Scientist: The target is a PqqD family protein from Sphingomonas. Its site combines exposed strands, acidic loops and a partly hydrophobic helical surface.

The target sequence is: MSATYRRTAATMSTDVGDDVVALQADRGFAYGMEEVTATVWRLLEEPRGIDDLVARLTSEYEVDDAQCRAEVVALLEQMTSEGLVEEVR

The starting antibody Fv is: VH: EVQLVQSGAEVKKPGESLKISCKGSGYNFDDSTIGWVRQMPGKGLEWMGIILLEWDSFRYSPSFQGQVTISADKSISTAYLQWSSLKASDTAMYYCARLNTDASSGLAFLYWGQGTLVTVSS VL: QSVLTQPPSVSGAPGQRVTISCTGSSSNTLLGERRHWYQQLPGTAPKLLIYGNSERPSGVPDRFSGSKSGTSASLAITGLQSEDEADYYCQSKELPKLIFVFGGGTKLTVL

Backbone model:
């Protein structure tokens, strides 16, 4: 059973073209997301597990499953450390 | 027509303060993102920081954090770059630039001001 | 902090093709980051030339093209003209922290 992630309540975002800019209100810092990072962010409008994220990304982008999974895990860890997303128990 | 018009050239001495401006028109200033870019004489472009005006949130380049202040006055559609104490090494051209709002072109600087030349010498 | 490496100069004769490389040091993922290119003619502000790796803003001739593979991006200029003599900068971002990074610039000389 893979972990499920969601956007934190403290994070607000808006689209700038195909990209996303965001504010993490607790820290007051600006963030930006593009390409696959923006796609992951948009998918997390609803809580999602890593398996679901990987399946959706591999259907849209030309990436191999194992590498996609490694990069999604790393991205979610980074977003968690920045307070943009959180793991749902 | 989107325009960014910067304040005029400045000649200053070390230790003086300075605030330069970038006035936007032809777009909704309050929802825009404005960046500042330094170009030292004969050198390349260096990103200094941005302000996201919708949220008044900031990001400074690590090289410029604590060196300058970025601010804005939405009532007059103007962004600012400010020094409390200029150094000779602050001699440069300073550009403001706006992120595009086209659906396909996001986080790139499409619109640029004409630049403000700041000369700091004793 | 990410570094974008460009050759300091390139040259070509009128009518020829030149390319300018832009190689990143830290953003080598399949999740990608976009490269943007700016032209700065002598004595003028930079102008966006290519965005999103390969897209041209309105008014930029199709003899300018961009591509990206892995950490390396390339700007190609075909049918080289004397007015193309300028400095060219690539630009990327460190994400998700919204930090913008310019390459060191490439001076193009038209012989």
């Amino acid at each position: 059973m893979s972990a499920t992630y969601r956007r934190t309540a403290a994070t607000m975002s808006t689209d700038v073209g195909d990209d996303v800019v965001a504010l993490q209100a607790d820290r007051g810092f600006a963030y930006g997301m593009e390409e696959v990072t923006a796609t992951v962010w948009r998918l997390l409008e609803e809580p999602r597990g890593i398996d679901d994220l990987v399946a959706r990304l591999t259907s849209e982008y030309e990436v191999d499953d194992a590498q996609c999974r490694a990069e999604v895990v790393a991205l979610l860890e980074q977003m968690t450390s920045e307070g943009l997303v959180e793991e749902v128990r | 027509e989107v325009q960014l018009v910067q304040s005029g050239a400045e000649v200053k001495k070390p230790g003086e303060s300075l605030k330069i401006s970038c006035k936007g028109s032809g777009y909704n200033f309050d929802d825009s993102t404005i960046g500042w870019v330094r170009q030292m004489p004969g050198k390349g472009l260096e990103w200094m920081g941005i302000i996201l005006l919708e949220w008044d949130s900031f990001r400074y380049s690590p090289s410029f954090q604590g060196q300058v202040t970025i601010s804005a006055d939405k009532s007059i559609s103007t962004a600012y770059l400010q020094w409390s104490s200029l150094k000779a090494s602050d001699t440069a051209m300073y550009y403001c630039a706006r992120l595009n709002t086209d659906a396909s072109s996001g986080l790139a600087f499409l619109y640029w001001g004409q630049g403000t030349l700041v000369t700091v010498s004793s | 902090q990410s570094v974008l490496t460009q050759p300091p100069s390139v040259s070509g004769a009128p009518g020829q093709r030149v390319t300018i490389s832009c190689t990143g040091s830290s953003s080598n993922t399949l999740l990608g980051e976009r490269r943007h290119w700016y032209q700065q003619l002598p004595g003028t502000a930079p102008k966006l030339l290519i965005y999103g790796n390969s897209e041209r803003p309105s008014g930029v001739p199709d003899r300018f093209s961009g591509s990206k593979s892995g950490t390396s991006a390339s700007l190609a200029i075909t049918g080289l003209q004397s007015e193309d003599e300028a400095d060219y900068y690539c630009q990327s971002k460190e994400l998700p922290k919204l930090i913008f990074v310019f390459g060191g610039g490439t001076k193009l000389t038209v012989l």

Colleague: All structures and effects on binding here come from a prediction model, not from laboratory measurement. Numbering is sequential along each chain, not by an antibody scheme. Each design is compared with the template, the best design so far.

Scientist: What does heavy-chain Ala103→Glu/Leu107→Ser do in CDR-H3?

Colleague: It is predicted to be neutral, so the template stays. Leu107 rests against target Asp19, and serine replaces that packing with a hydrogen bond, perhaps an even trade. Ala103 grazes target Gly17, while glutamate finds no lasting partner.

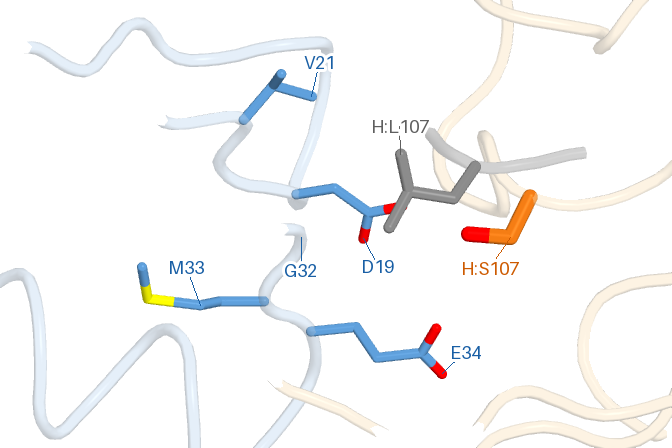
Heavy-chain Leu107→Ser near target Asp19 and Glu34, with the old side chain gray, the new one orange and target residues blue. Here and below, any dashes link polar atoms that lie close in one sampled model; the text counts only contacts that most of the models share.

Scientist: And heavy-chain Ser104→His, in the same loop?

Colleague: Predicted binding is about the same. Serine skims target Gly17 and Asp18, and histidine only skims Asp18, so the larger ring seems to add little at this edge.

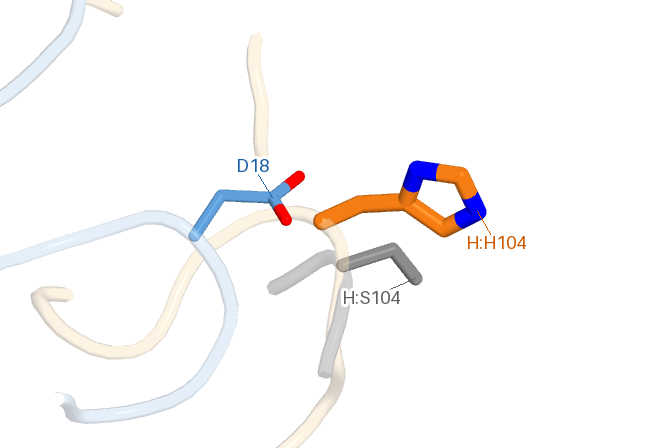
Heavy-chain Ser104→His beside target Asp18.

Scientist: What about heavy-chain Ser104→Glu with light-chain Leu31→Tyr?

Colleague: The design is level with the template by the score. Glu104 loses serine's faint contacts. In CDR-L1, tyrosine lies against target Val36 as leucine does, suggesting that either can cover this hydrophobic spot.

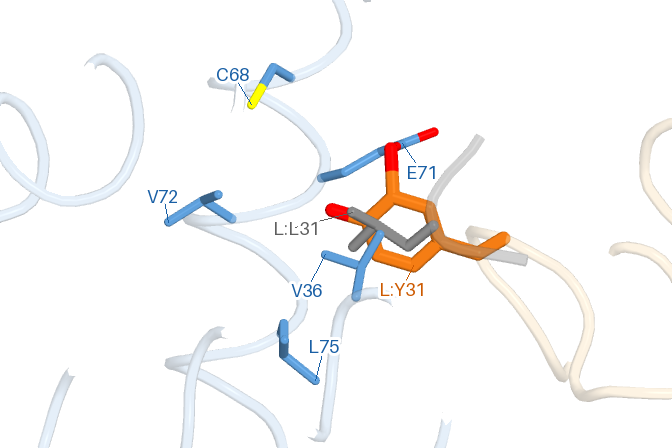
Light-chain Leu31→Tyr with target Val36, Glu71 and Leu75.

Scientist: How does heavy-chain Ser104→Asp/Gly106→Ala fare?

Colleague: It is about as likely to bind, by the model. Asp104 gives up the slight contact with target Gly17 and Asp18. Gly106 brushes target Val16 and Asp19, and alanine brushes only Asp19, so there is apparently little to lose.

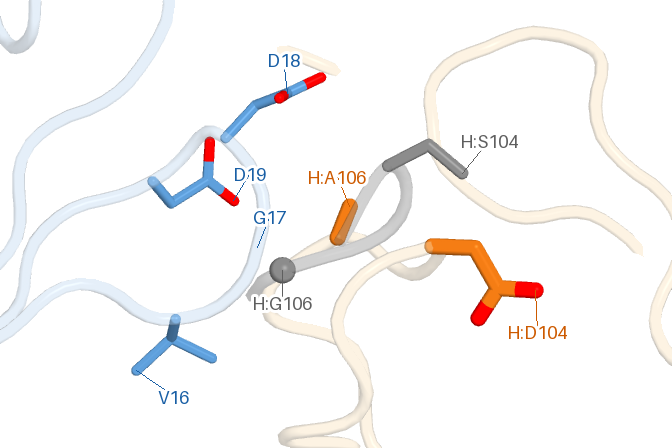
Heavy-chain Ser104→Asp/Gly106→Ala along target Val16 to Asp19.

Scientist: Light-chain Glu33→Lys reverses a charge in CDR-L1. What follows?

Colleague: The substitution is predicted to be neutral. Glutamate hardly reaches target Glu34, whereas Lys33 hydrogen-bonds to it through the backbone and leans on target Glu35. A positive charge should suit that acidic loop, but losses may offset it: light-chain Arg34 loses its salt bridge to target Glu35, and light-chain Leu31 leaves target Val36.

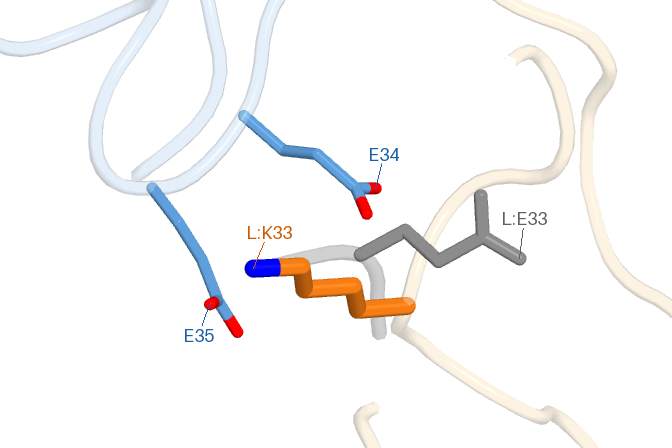
Light-chain Glu33→Lys beside target Glu34 and Glu35.

Scientist: And heavy-chain Asp102→Leu with light-chain Leu98→Ser?

Colleague: Predicted binding hardly moves. Position 102 goes from grazing target Gly17 to having no stable contact. In CDR-L3, Leu98 covers the target strand from Ala30 to Gly32. Serine retains the packing against Tyr31 and hydrogen-bonds to the Gly32 backbone, which may compensate for its smaller surface.

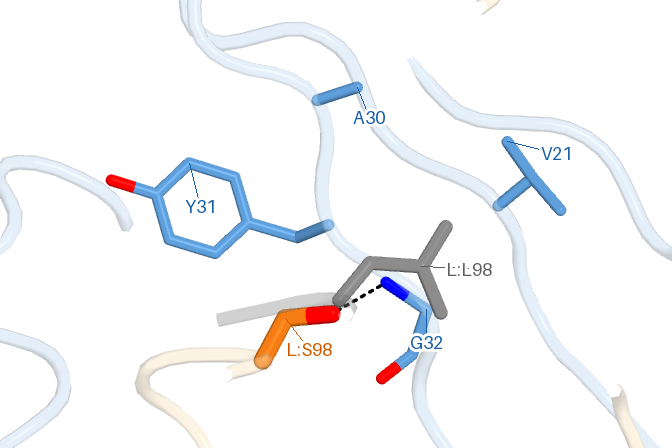
Light-chain Leu98→Ser with target Ala30, Tyr31 and Gly32.

Scientist: What about two tyrosines, heavy-chain Asp102→Tyr and light-chain Leu31→Tyr?

Colleague: That design is a poorer predicted binder. Tyr102 loses the slight contact with target Gly17, and light-chain Tyr31 only skims target Glu35 and Val36, where leucine sits against Val36. Looser packing may contribute, but the same light-chain substitution appears in a neutral design, so it cannot take the blame alone.

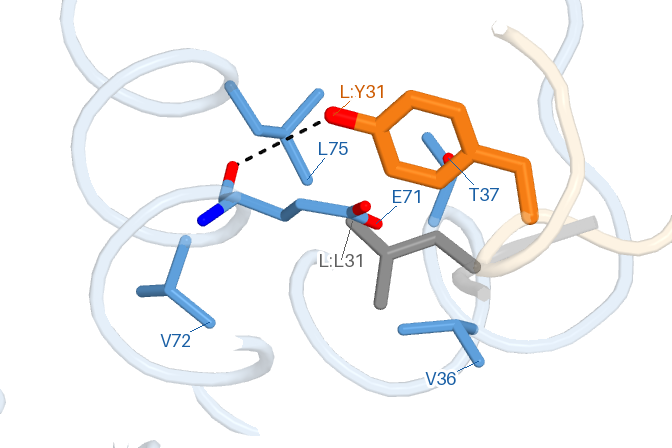
Light-chain Leu31→Tyr near target Val36, Thr37 and Leu75.

Scientist: What comes of light-chain Pro96→Glu/Leu98→Ile, in CDR-L3?

Colleague: It is predicted to impair binding. Pro96 touches target Tyr31, Gln78 and Leu84 and shares a backbone hydrogen bond with Gly32, while Leu98 lies along the same strand. The variant cannot be placed reliably, so its contacts are unknown. A charge in proline's largely nonpolar surroundings is plausibly costly, though neither substitution is isolated.

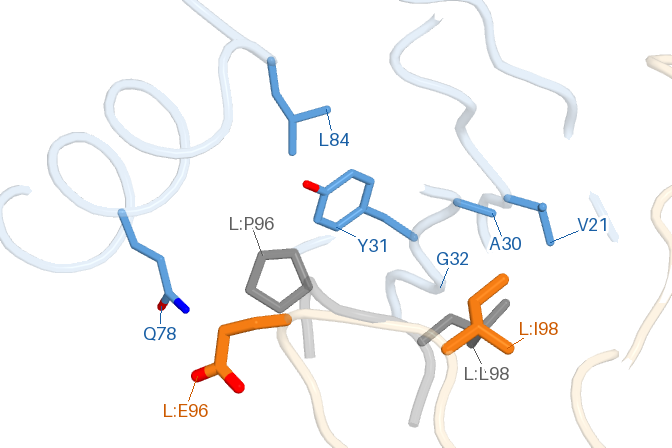
Light-chain Pro96→Glu/Leu98→Ile with target Tyr31, Gly32, Gln78 and Leu84.

Scientist: And heavy-chain Ala103→Tyr with light-chain Leu98→Glu?

Colleague: It is far less likely to bind, by the model, and yields no trustworthy arrangement of the complex. In the template, Ala103 scarcely meets target Gly17, whereas Leu98 covers target Ala30, Tyr31 and Gly32. I suspect the cost of burying a carboxylate against that strand, but the bulky tyrosine may contribute.

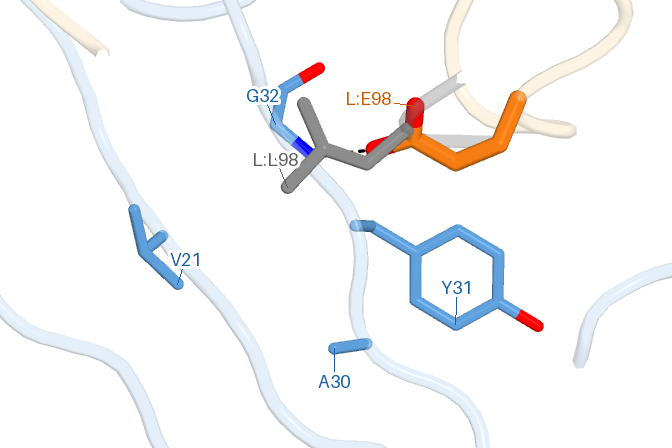
Light-chain Leu98→Glu near target Val21, Ala30 and Tyr31.

Scientist: What does heavy-chain Thr33→Phe/Ala103→Gly do?

Colleague: The pair is predicted to be beneficial, and both enter the template. In CDR-H1, Thr33 has no persistent contact, but phenylalanine reaches target Thr14, Val16 and Val21. Glycine, like alanine, just brushes target Gly17. An aromatic ring covering those largely hydrophobic strand residues is the likelier explanation, although added loop flexibility from glycine cannot be excluded.

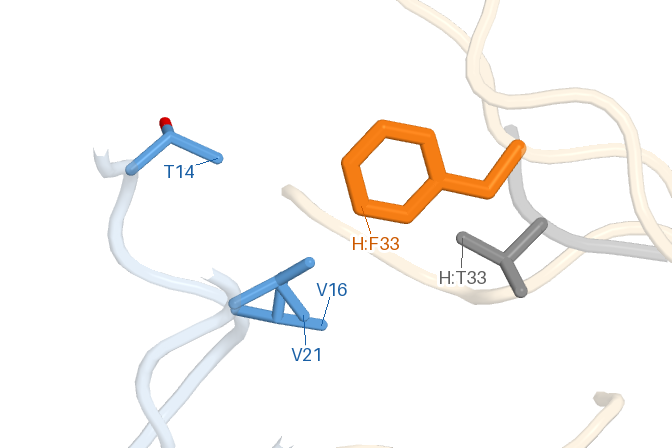
Heavy-chain Thr33→Phe with target Thr14, Val16 and Val21.

Scientist: On that template, how does light-chain Leu98→Val compare?

Colleague: It is inferior by the score. Both residues lie against target Ala30 and Tyr31 and share a backbone hydrogen bond with Ala30, so the local contacts do not explain the drop. Elsewhere, heavy-chain Leu107 loses a backbone hydrogen bond to target Asp19.

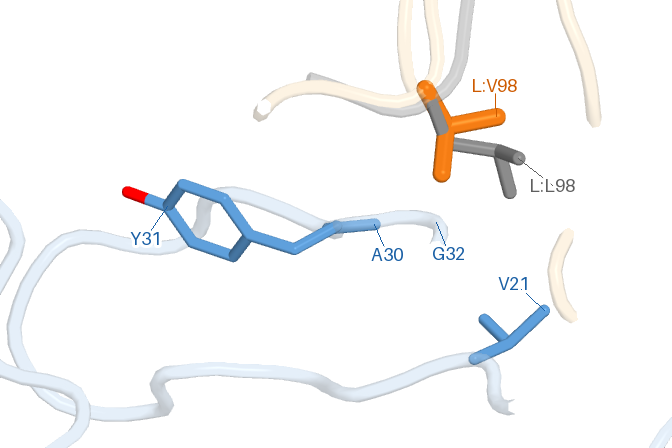
Light-chain Leu98→Val beside target Ala30 and Tyr31.

Scientist: And light-chain Pro96→Leu?

Colleague: This gives a better predicted binder, which becomes the template. Proline here rests on target Tyr31 and Glu82. Leucine keeps the backbone hydrogen bond with target Gly32 and extends to Met33, Leu75, Gln78 and Met79. This substitution earns the credit alone, probably by filling a hydrophobic recess between strand and helix while preserving the backbone pairing.

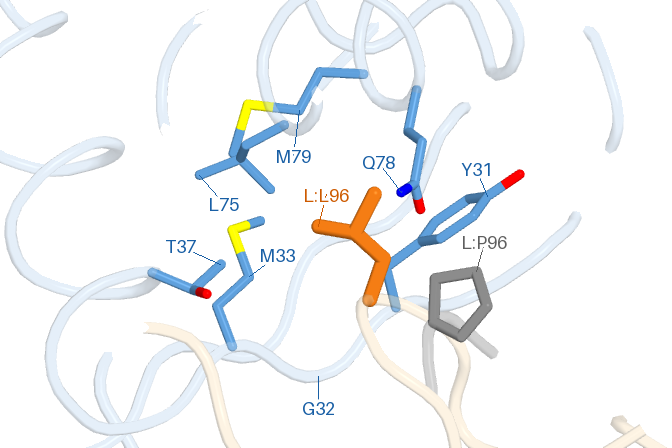
Light-chain Pro96→Leu among target Met33, Leu75, Gln78 and Met79.

Scientist: What about heavy-chain Thr101→Glu with light-chain Arg34→Pro?

Colleague: The predicted effect is neutral, and the template stands. Either residue at 101 contacts target Val16. Proline stays against target Glu34 and Glu35 but lacks arginine's salt bridges to Asp19 and Glu35 and its backbone hydrogen bond to Glu34. New hydrogen bonds may compensate, from the heavy-chain Leu107 backbone to target Glu34 and from light-chain Asn53 to target Glu35.

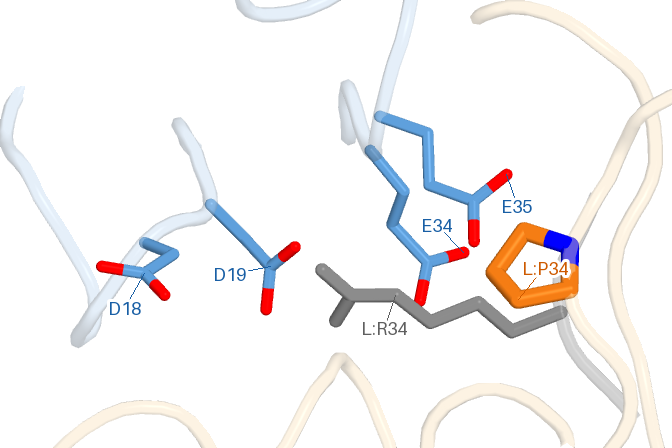
Light-chain Arg34→Pro with target Asp19, Glu34 and Glu35.

Scientist: How does light-chain Leu31→His/Leu96→Trp turn out?

Colleague: By the score it roughly ties, so neither substitution is kept. Histidine loses Leu31's contacts with target Val36, Glu71 and Leu75. Tryptophan holds the backbone bond to target Gly32 and occupies leucine's recess, losing Met33 but adding Tyr31, Thr37 and Leu84. There appears to be room for a large ring, though a gain at one position could mask a loss at the other.

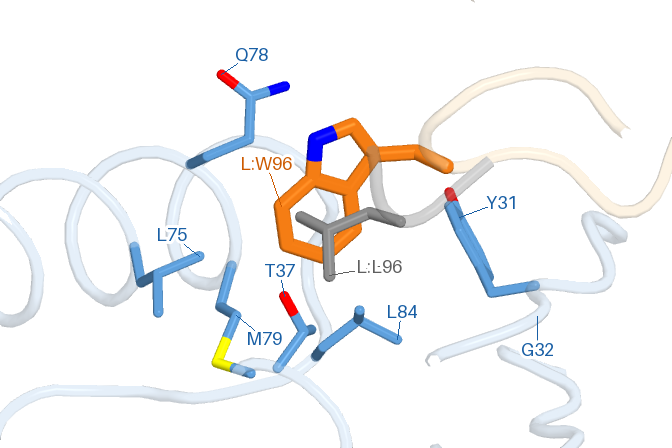
Light-chain Leu96→Trp among target Tyr31, Leu75, Met79 and Leu84.

Scientist: And heavy-chain Leu107→Ser together with light-chain Leu98→Ile?

Colleague: They are predicted to improve binding, and both join the template. Leu107 contacts target Asp19, Gly32 and Glu34, whereas serine makes a hydrogen bond to Glu34. Isoleucine preserves leucine's coverage of target Ala30 to Gly32, and light-chain Arg34 gains a salt bridge to target Glu34. A small hydroxyl may suit this acidic patch, but neither substitution brings a gain in its earlier pairing, so context seems to matter.

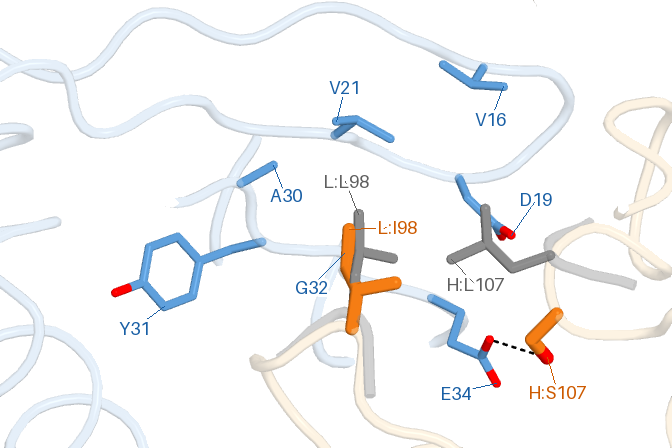
Heavy-chain Leu107→Ser and light-chain Leu98→Ile with target Asp19, Ala30, Tyr31 and Glu34.

Scientist: What happens with light-chain Leu95→Ser/Lys97→Ser?

Colleague: It is predicted to be strongly deleterious. Position 95 makes only glancing contacts with target Gly32, Thr37 and Gln78 either way. Lys97 lies against target Tyr31 and forms a salt bridge with Glu82; serine exchanges both for a backbone hydrogen bond with Gly32. Losing lysine's reach and charge is a plausible cause, although the two substitutions are not separated.

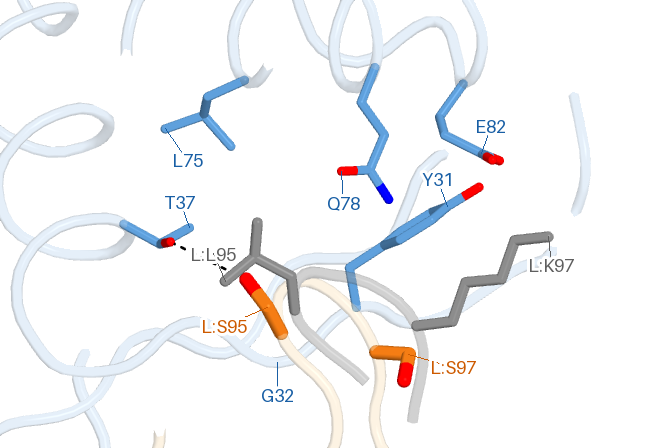
Light-chain Leu95→Ser/Lys97→Ser near target Tyr31, Gly32 and Glu82.

Scientist: And heavy-chain Ser107→Asn with light-chain Leu96→Met?

Colleague: The result is a poorer predicted binder. Asparagine retains the hydrogen bond to target Glu34. Methionine keeps the backbone pairing with target Gly32 but trades Met33 and Leu75 for Tyr31 and Glu82. It may fit the recess less snugly than branched leucine, though asparagine could also carry a cost.

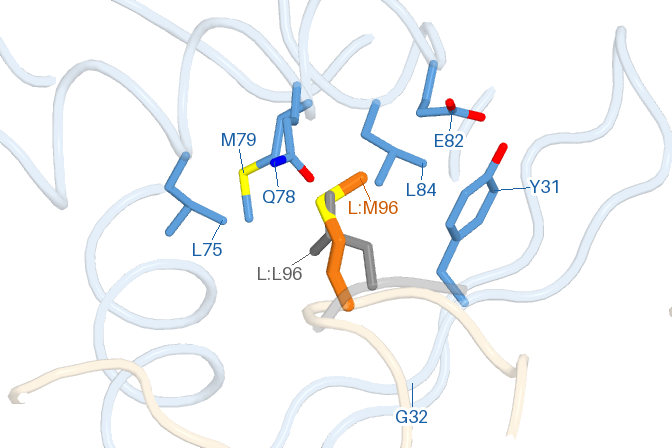
Light-chain Leu96→Met among target Tyr31, Leu75, Met79 and Glu82.

Scientist: Which design is best overall?

Colleague: The one carrying heavy-chain Thr33→Phe/Ala103→Gly/Leu107→Ser and light-chain Pro96→Leu/Leu98→Ile. It is a far better predicted binder than the start, with a confidently modelled interface.

Its sequence is: VH: EVQLVQSGAEVKKPGESLKISCKGSGYNFDDSFIGWVRQMPGKGLEWMGIILLEWDSFRYSPSFQGQVTISADKSISTAYLQWSSLKASDTAMYYCARLNTDGSSGSAFLYWGQGTLVTVSS VL: QSVLTQPPSVSGAPGQRVTISCTGSSSNTLLGERRHWYQQLPGTAPKLLIYGNSERPSGVPDRFSGSKSGTSASLAITGLQSEDEADYYCQSKELLKIIFVFGGGTKLTVL

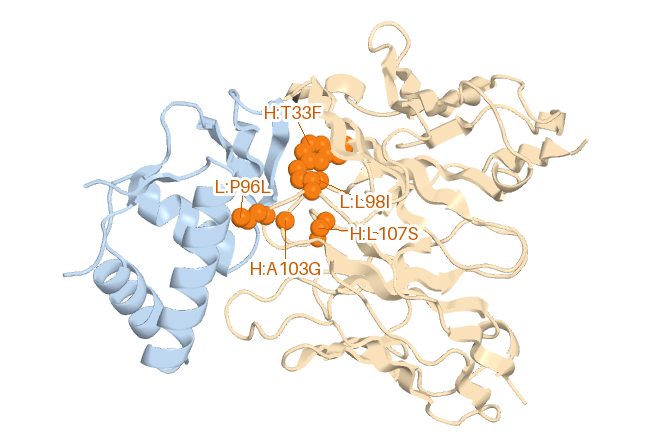
The whole final complex, with the target pale blue, the binder pale orange and side chains that differ from the start as orange spheres.

Scientist: So what does this target want from a binder?

Colleague: The predictions favor a CDR-L3 that pairs its backbone with target Gly32 and packs on both sides of that bond. In the light chain, that means leucine at 96 reaching target Met33, Leu75 and Met79, lysine at 97 bridging to target Glu82, and isoleucine or leucine at 98 along the strand, although serine is tolerated there in one pairing. Light-chain Leu30 and Leu31 cover target Val36, and light-chain Arg34 meets the acidic loops, though its salt bridges appear replaceable.

In the heavy chain, they favor aromatic Phe33 and Trp55 around target Val21 and, alongside light-chain Ile98, a small polar Ser107 facing target Glu34. Heavy-chain Ser57 and Arg59 hydrogen-bond to the target's Ala30 backbone, while larger side chains at heavy-chain 102 to 104 show no new firm contacts.

The predictions argue against valine at light-chain 98. With less certainty, because the evidence comes from paired substitutions, they also disfavor glutamate at light-chain 96 or 98, serines at both light-chain 95 and 97, light-chain Met96 with heavy-chain Asn107, and tyrosines at both heavy-chain 102 and light-chain 31.